# Side-chain changes in a minibinder against a Selenomonas helix-turn-helix protein

Target, a DNA-binding helix-turn-helix protein from Selenomonas: MRSWQSKKKEIQSLTETEKSELSLAASLVAQIIETREKKGWTQRDLAQRSGIAQSSIARFERCGAMPRLDTFAKISNCVGLRLALVENP

Starting minibinder, 86 residues: PKKYRLDEEKAKDAIKEIEEIMKQAVKEDPKLMKNGDFERRWIRELAKDKLKPFLIEAEEETEDEIIEKVVDRVFNKVVEFWKRLQ

The two are predicted to dock like this:
Amino acid sequence: MRSWQSKKKEIQSLTETEKSELSLAASLVAQIIETREKKGWTQRDLAQRSGIAQSSIARFERCGAMPRLDTFAKISNCVGLRLALVENP
Amino acid sequence: PKKYRLDEEKAKDAIKEIEEIMKQAVKEDPKLMKNGDFERRWIRELAKDKLKPFLIEAEEETEDEIIEKVVDRVFNKVVEFWKRLQ
């Protein structure tokens, strides 16, 4: 059992659903940032390619909360990723 | 909103505990370092839970102001820790 996962369960200021949502948002945003960086793109480059304002890209990457789904989809598609639901094993 | 001060001497162990929890978190999930605002969010939630007993009513700061100062302190410690691992 991971020590961090155990400590997350002890946090009482968030419900388990809220913890799960925050963990998911962090993972997805990190993946987009990583993919953008692998392509050598700055936030400005992504803004130009996506048609989204640079300030909105910066906010998306630094929000610390679940972004809007339409924003996720648009940025994802621009970096060559798509959002999908997959079945649990 | 109500105002408080933090009993720093009594809160020291709790703040250090938050630091150690977050150092472990970034070791287990390095993607947390890709976006510091998510890391700060986790620190904030831990601080709300762990520092509550050390808030003393006083005409100084709101709870949110105190918590954010602790978040900054912990975050900076975790960043320093992470840099040494790189």

The site spanned the target's N-terminal region and a neighboring helical surface. Binder helix 1 lay against target W4, and helix 2 reached target A30 and E37. Helix 3 ran from the target's R62 loop, across a hydrophobic patch around L22 and A26, to its I11 to L14 loop.

All structures, and all judgments of whether binding rose, fell or held, came from computation rather than measurement. Each trial was compared with the template, meaning the best design up to that point. Mutations always refer to the binder.

## Helix 3 at the target's S13 loop

In trial 1, E28Y + E45F was predicted to weaken binding greatly. Binder E28 had hydrogen-bonded to the backbone of target W4, and binder E45 to target S13. The variant could not be placed reliably on the target. The aromatic rings may have been too bulky, but neither mutation could be blamed individually.

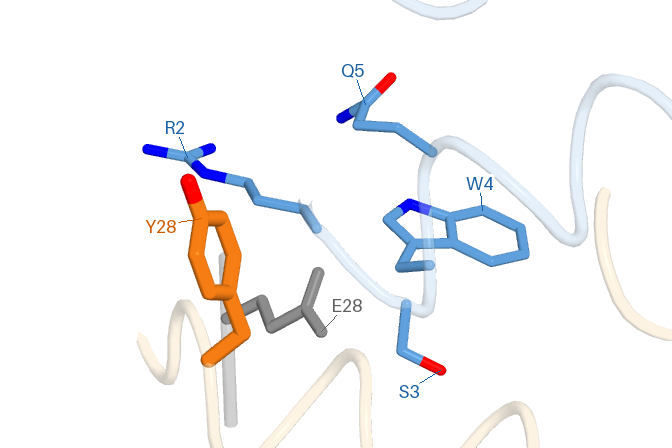
E28Y laid onto the template's pose near target R2, S3, W4 and Q5, with the old side chain gray, the new one orange and target residues blue. Here and below, any dashes link polar atoms that lie close in one sampled model; the description keeps to bonds found in a majority of the models.

Trial 2, E45A, gave a far better predicted binder and became the template. Alanine gave up the side-chain hydrogen bond to target S13 but kept the backbone one, along with the contact to target L14. Binder W42 now reached L14 too. A small side chain probably let the target loop settle against the helix without partly burying a charge.

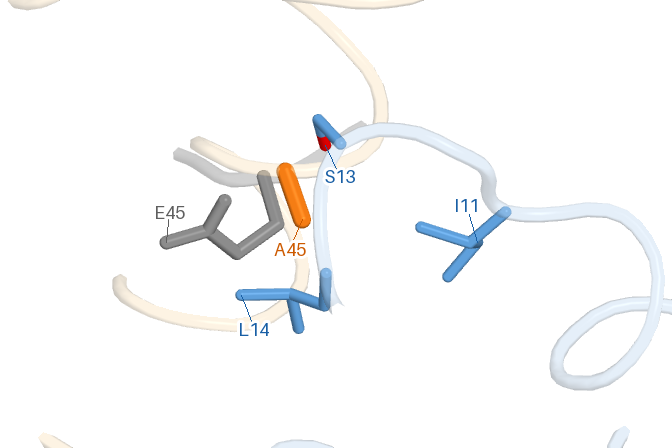
E45A beside target I11, S13 and L14.

## Around helix 2 and target W4

With N35V in trial 3, predicted affinity decreased sharply. The binder's loop asparagine had touched target R62 and hydrogen-bonded to the backbone of target E61. Valine, whose side chain cannot make that bond, met target A30 instead. Farther away, binder E28 lost its hold on target S3 and W4, suggesting a wider shift in this template.

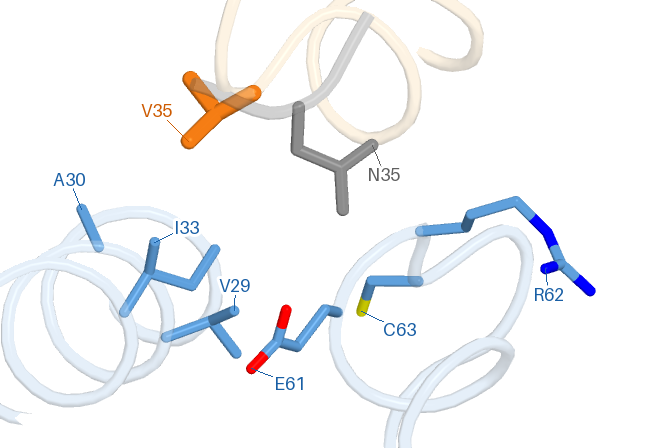
N35V with target V29, A30, I33, E61, R62 and C63.

Trial 4, D29E, left predicted affinity essentially unchanged and was not kept. The aspartate, in the loop after binder helix 1, had no lasting contact with the target. The longer glutamate reached target W4, hydrogen-bonded to Q5 and formed a salt bridge with K8. These new contacts did not explain the flat result.

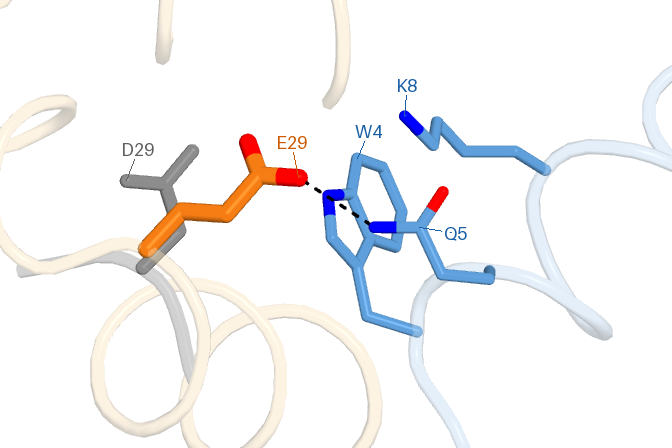
D29E near target W4, Q5 and K8.

In trial 5, K31Y was computed to be unfavorable. On binder helix 2, tyrosine retained the lysine's contact with target A30 and added a hydrogen bond to target E34. However, binder K34 lost contact with both of those residues, so the ring may have displaced a useful neighbor.

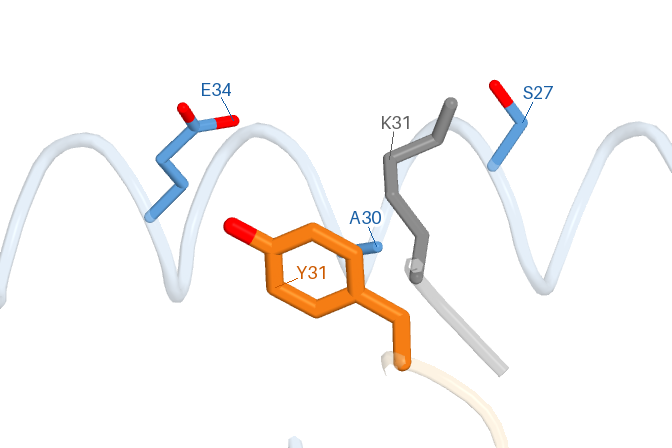
K31Y with target S27, A30 and E34.

A25V made a poorer predicted binder in trial 6. Either side chain at this helix 1 position touched target W4, but with valine, binder M22 lost W4 and binder E28 lost target S3. The branched side chain probably crowded a surface that fitted closely around the tryptophan.

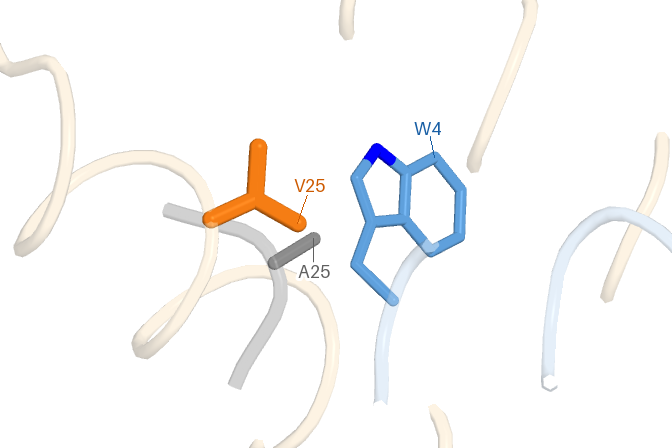
A25V against target W4.

Trial 7 combined D29E + K31Y, and predicted affinity increased, so both entered the template. Glutamate again engaged target W4, Q5 and K8, now also hydrogen-bonding to W4. Tyrosine lay over target A26, S27 and A30 instead of turning toward E34. Neither mutation had helped alone. Perhaps anchoring the loop allowed the ring to rest on these small side chains.

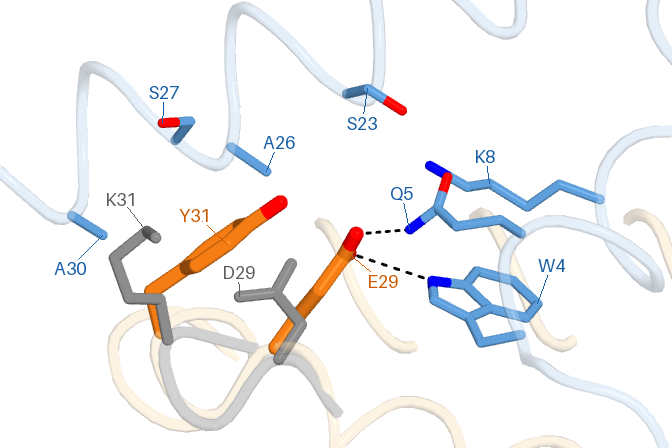
D29E + K31Y with target W4, Q5, K8, S23, A26, S27 and A30.

The trial 8 variant, E29N + I66E, was much less likely to bind, by the model. It had no dependable bound structure to inspect. Asparagine is shorter than glutamate and could not preserve the salt bridge to target K8. Binder I66, on helix 4, had made no regular target contact, so a charge there might have disturbed the binder's own fold. Either mutation could have been responsible.

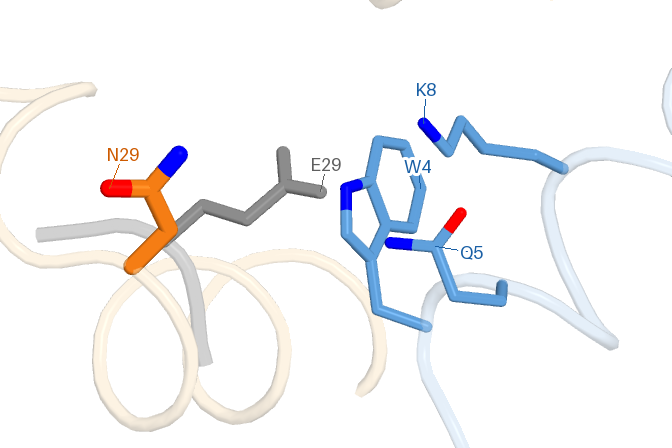
E29N superimposed on the template's pose near target W4, Q5 and K8.

## Helix 3 over target L22

Trial 9, R41F, was computed to be strongly unfavorable. Arginine had rested on target L22 and G64 while hydrogen-bonding to the G64 backbone. Phenylalanine kept only L22. The position seemed to suit a long side chain with a nonpolar stem and a polar tip.

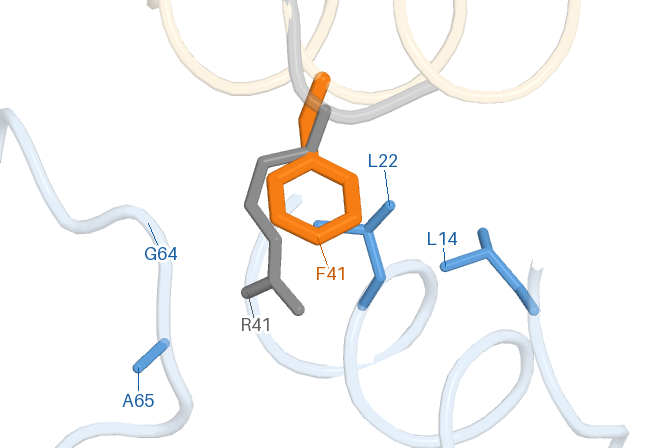
R41F among target L14, L22, G64 and A65.

In trial 10, F38M was predicted to weaken binding. The ring had filled a pocket lined by target L22, A25, A26, V29, G64 and A65. Methionine retained L22 and A26 but otherwise shifted toward target C63 and R62. A new salt bridge from binder D37 to target R62 apparently could not offset the emptier pocket.

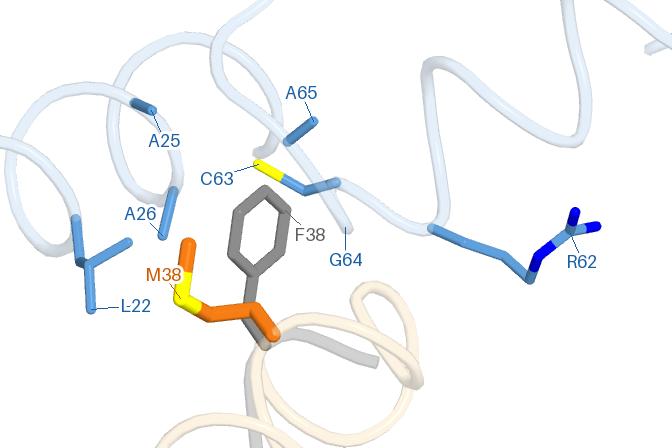
F38M with target L22, A25, A26 and the R62 to A65 loop.

D37P + W42F gave a poorer predicted binder in trial 11. Proline touched target R62, as aspartate had. At binder position 42, phenylalanine kept target W4, K8, L14 and L22 but fell short of I11 and K19. The smaller ring was a plausible cause, although proline's effect on the backbone could not be separated from it.

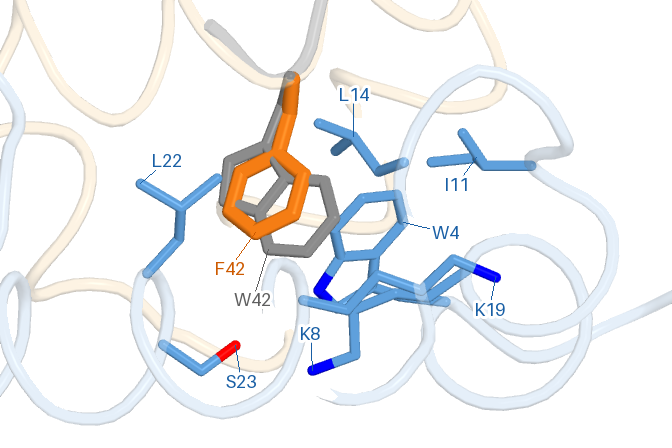
W42F amid target W4, K8, I11, L14, K19, L22 and S23.

Predicted affinity decreased steeply with F38L + D49A in trial 12. Of the original pocket residues, leucine reached only target L22. Alanine lost everything binder D49 had provided, including contact with target I11 and hydrogen bonds to the Q12 and S13 backbone. Both ends of helix 3 thus lost anchors, and their shares of the penalty were unknown.

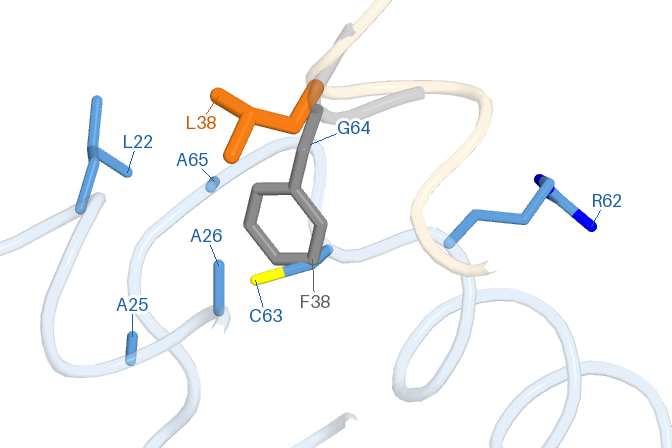
F38L beside target L22, A25, A26 and the R62 to A65 loop.

## The junction of helices 2 and 3

Trial 13, E17R + N35E, produced a far poorer predicted binder. On helix 1, arginine put a positive charge near target K7, which the glutamate had only grazed. At binder position 35, glutamate stayed against target R62 but lost the bond to the E61 backbone, probably because it lacks asparagine's hydrogen-bond donor. Repulsion and the lost bond may both have contributed.

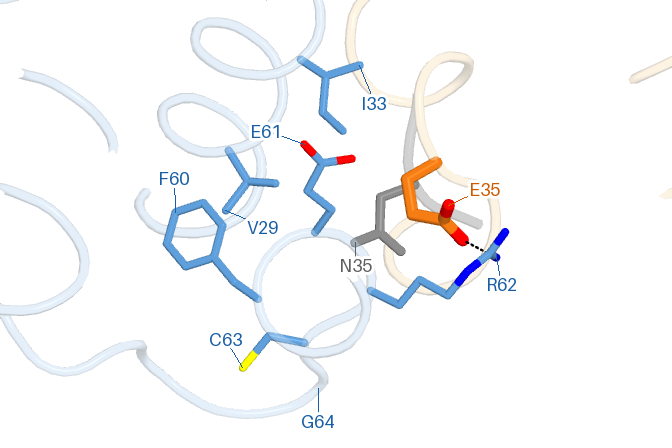
N35E near target V29, I33 and F60 through G64.

K34G, in trial 14, was predicted to weaken binding severely. The lysine had lain along target A30 and I33 and formed a salt bridge with target E37. Glycine made none of these contacts and may also have loosened binder helix 2.

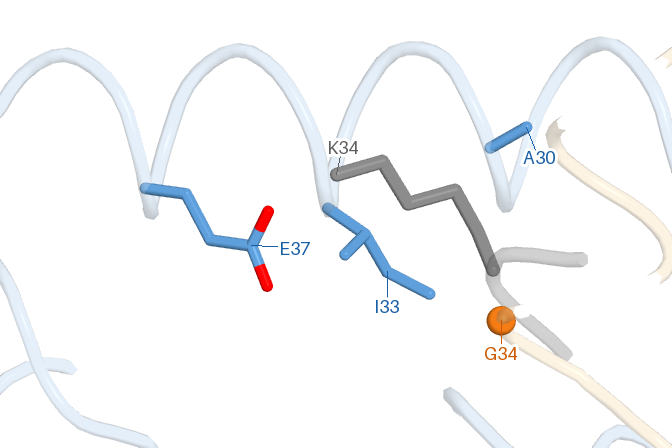
K34G opposite target A30, I33 and E37.

In trial 15, F38I made the design less likely to bind, by the model. Isoleucine touched target L22, A26 and C63 but missed A25, V29, G64 and A65. As with methionine and leucine, hydrophobicity alone seemed unable to replace the reach of the flat ring.

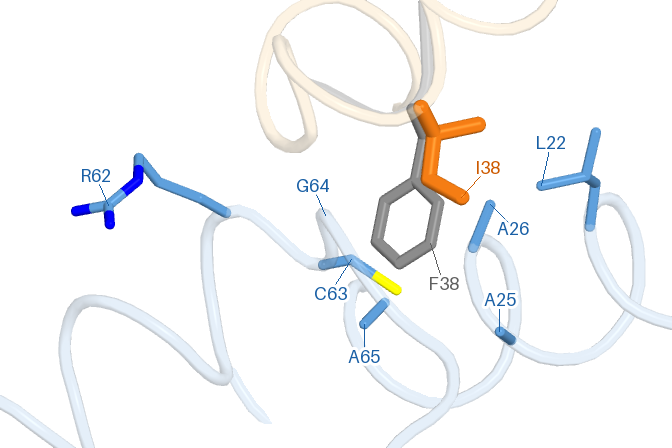
F38I with target L22, A25, A26 and the R62 to A65 loop.

Trial 16 repeated N35V, which this time was predicted to strengthen binding and was kept. Valine again gave up target E61 and R62, but now met target V29 as well as A30. Unlike in trial 3, binder E28 held on to target S3 and W4. The template had since gained D29E + K31Y, which may have steadied the binder enough for a hydrophobic contact to outweigh the lost hydrogen bond.

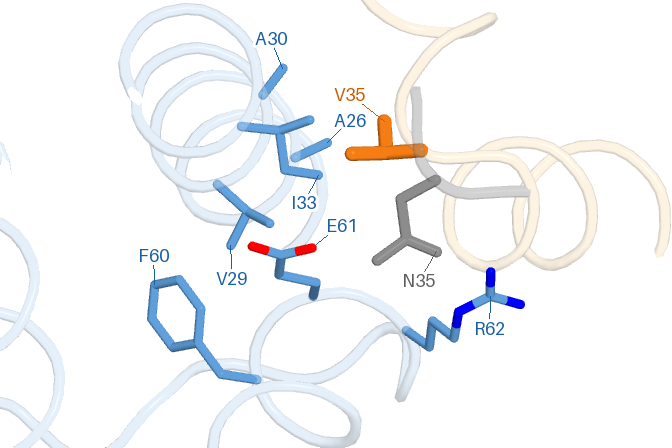
N35V among target A26, V29, A30, I33, F60, E61 and R62.

## The whole interface

The best design carried D29E + K31Y + N35V + E45A. It was a far better predicted binder than the start, and its interface was modelled with confidence.

Final sequence: PKKYRLDEEKAKDAIKEIEEIMKQAVKEEPYLMKVGDFERRWIRALAKDKLKPFLIEAEEETEDEIIEKVVDRVFNKVVEFWKRLQ

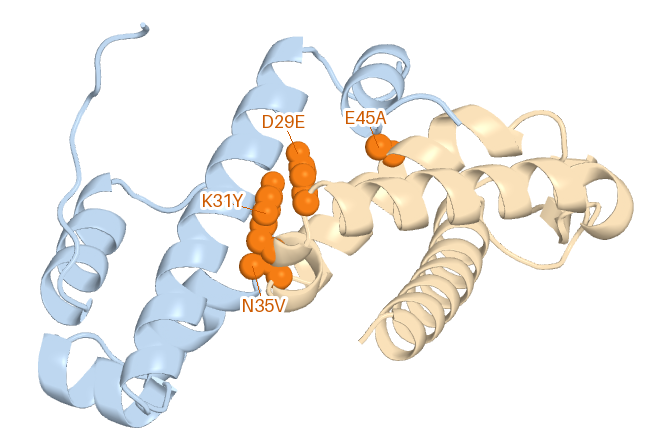
The final complex, with the target pale blue, the binder pale orange and the side chains changed by D29E + K31Y + N35V + E45A as orange spheres.

The predictions favored large aromatics on binder helix 3: F38 in the pocket by target L22 and A26, and W42 between target W4, I11 and L22. Around these, they favored long basic side chains, with binder K34 reaching target E37 and binder R41 reaching the backbone of target G64. Binder E28 and D49 supplied further hydrogen bonds to the target backbone, though neither was changed alone. Alanine was preferred at binder positions 25 and 45, close against target W4 and the S13 loop.

Other preferences depended on context. Binder E29 and Y31 were favorable only together, and V35 only once that pair was present. The predictions argued against adding bulk at position 25, replacing the ring at 38 with an aliphatic chain, or removing the basic side chains at 34 and 41. Less certainly, since the evidence came from paired mutations, they also disfavored a smaller ring at 42 and a positive charge beside target K7.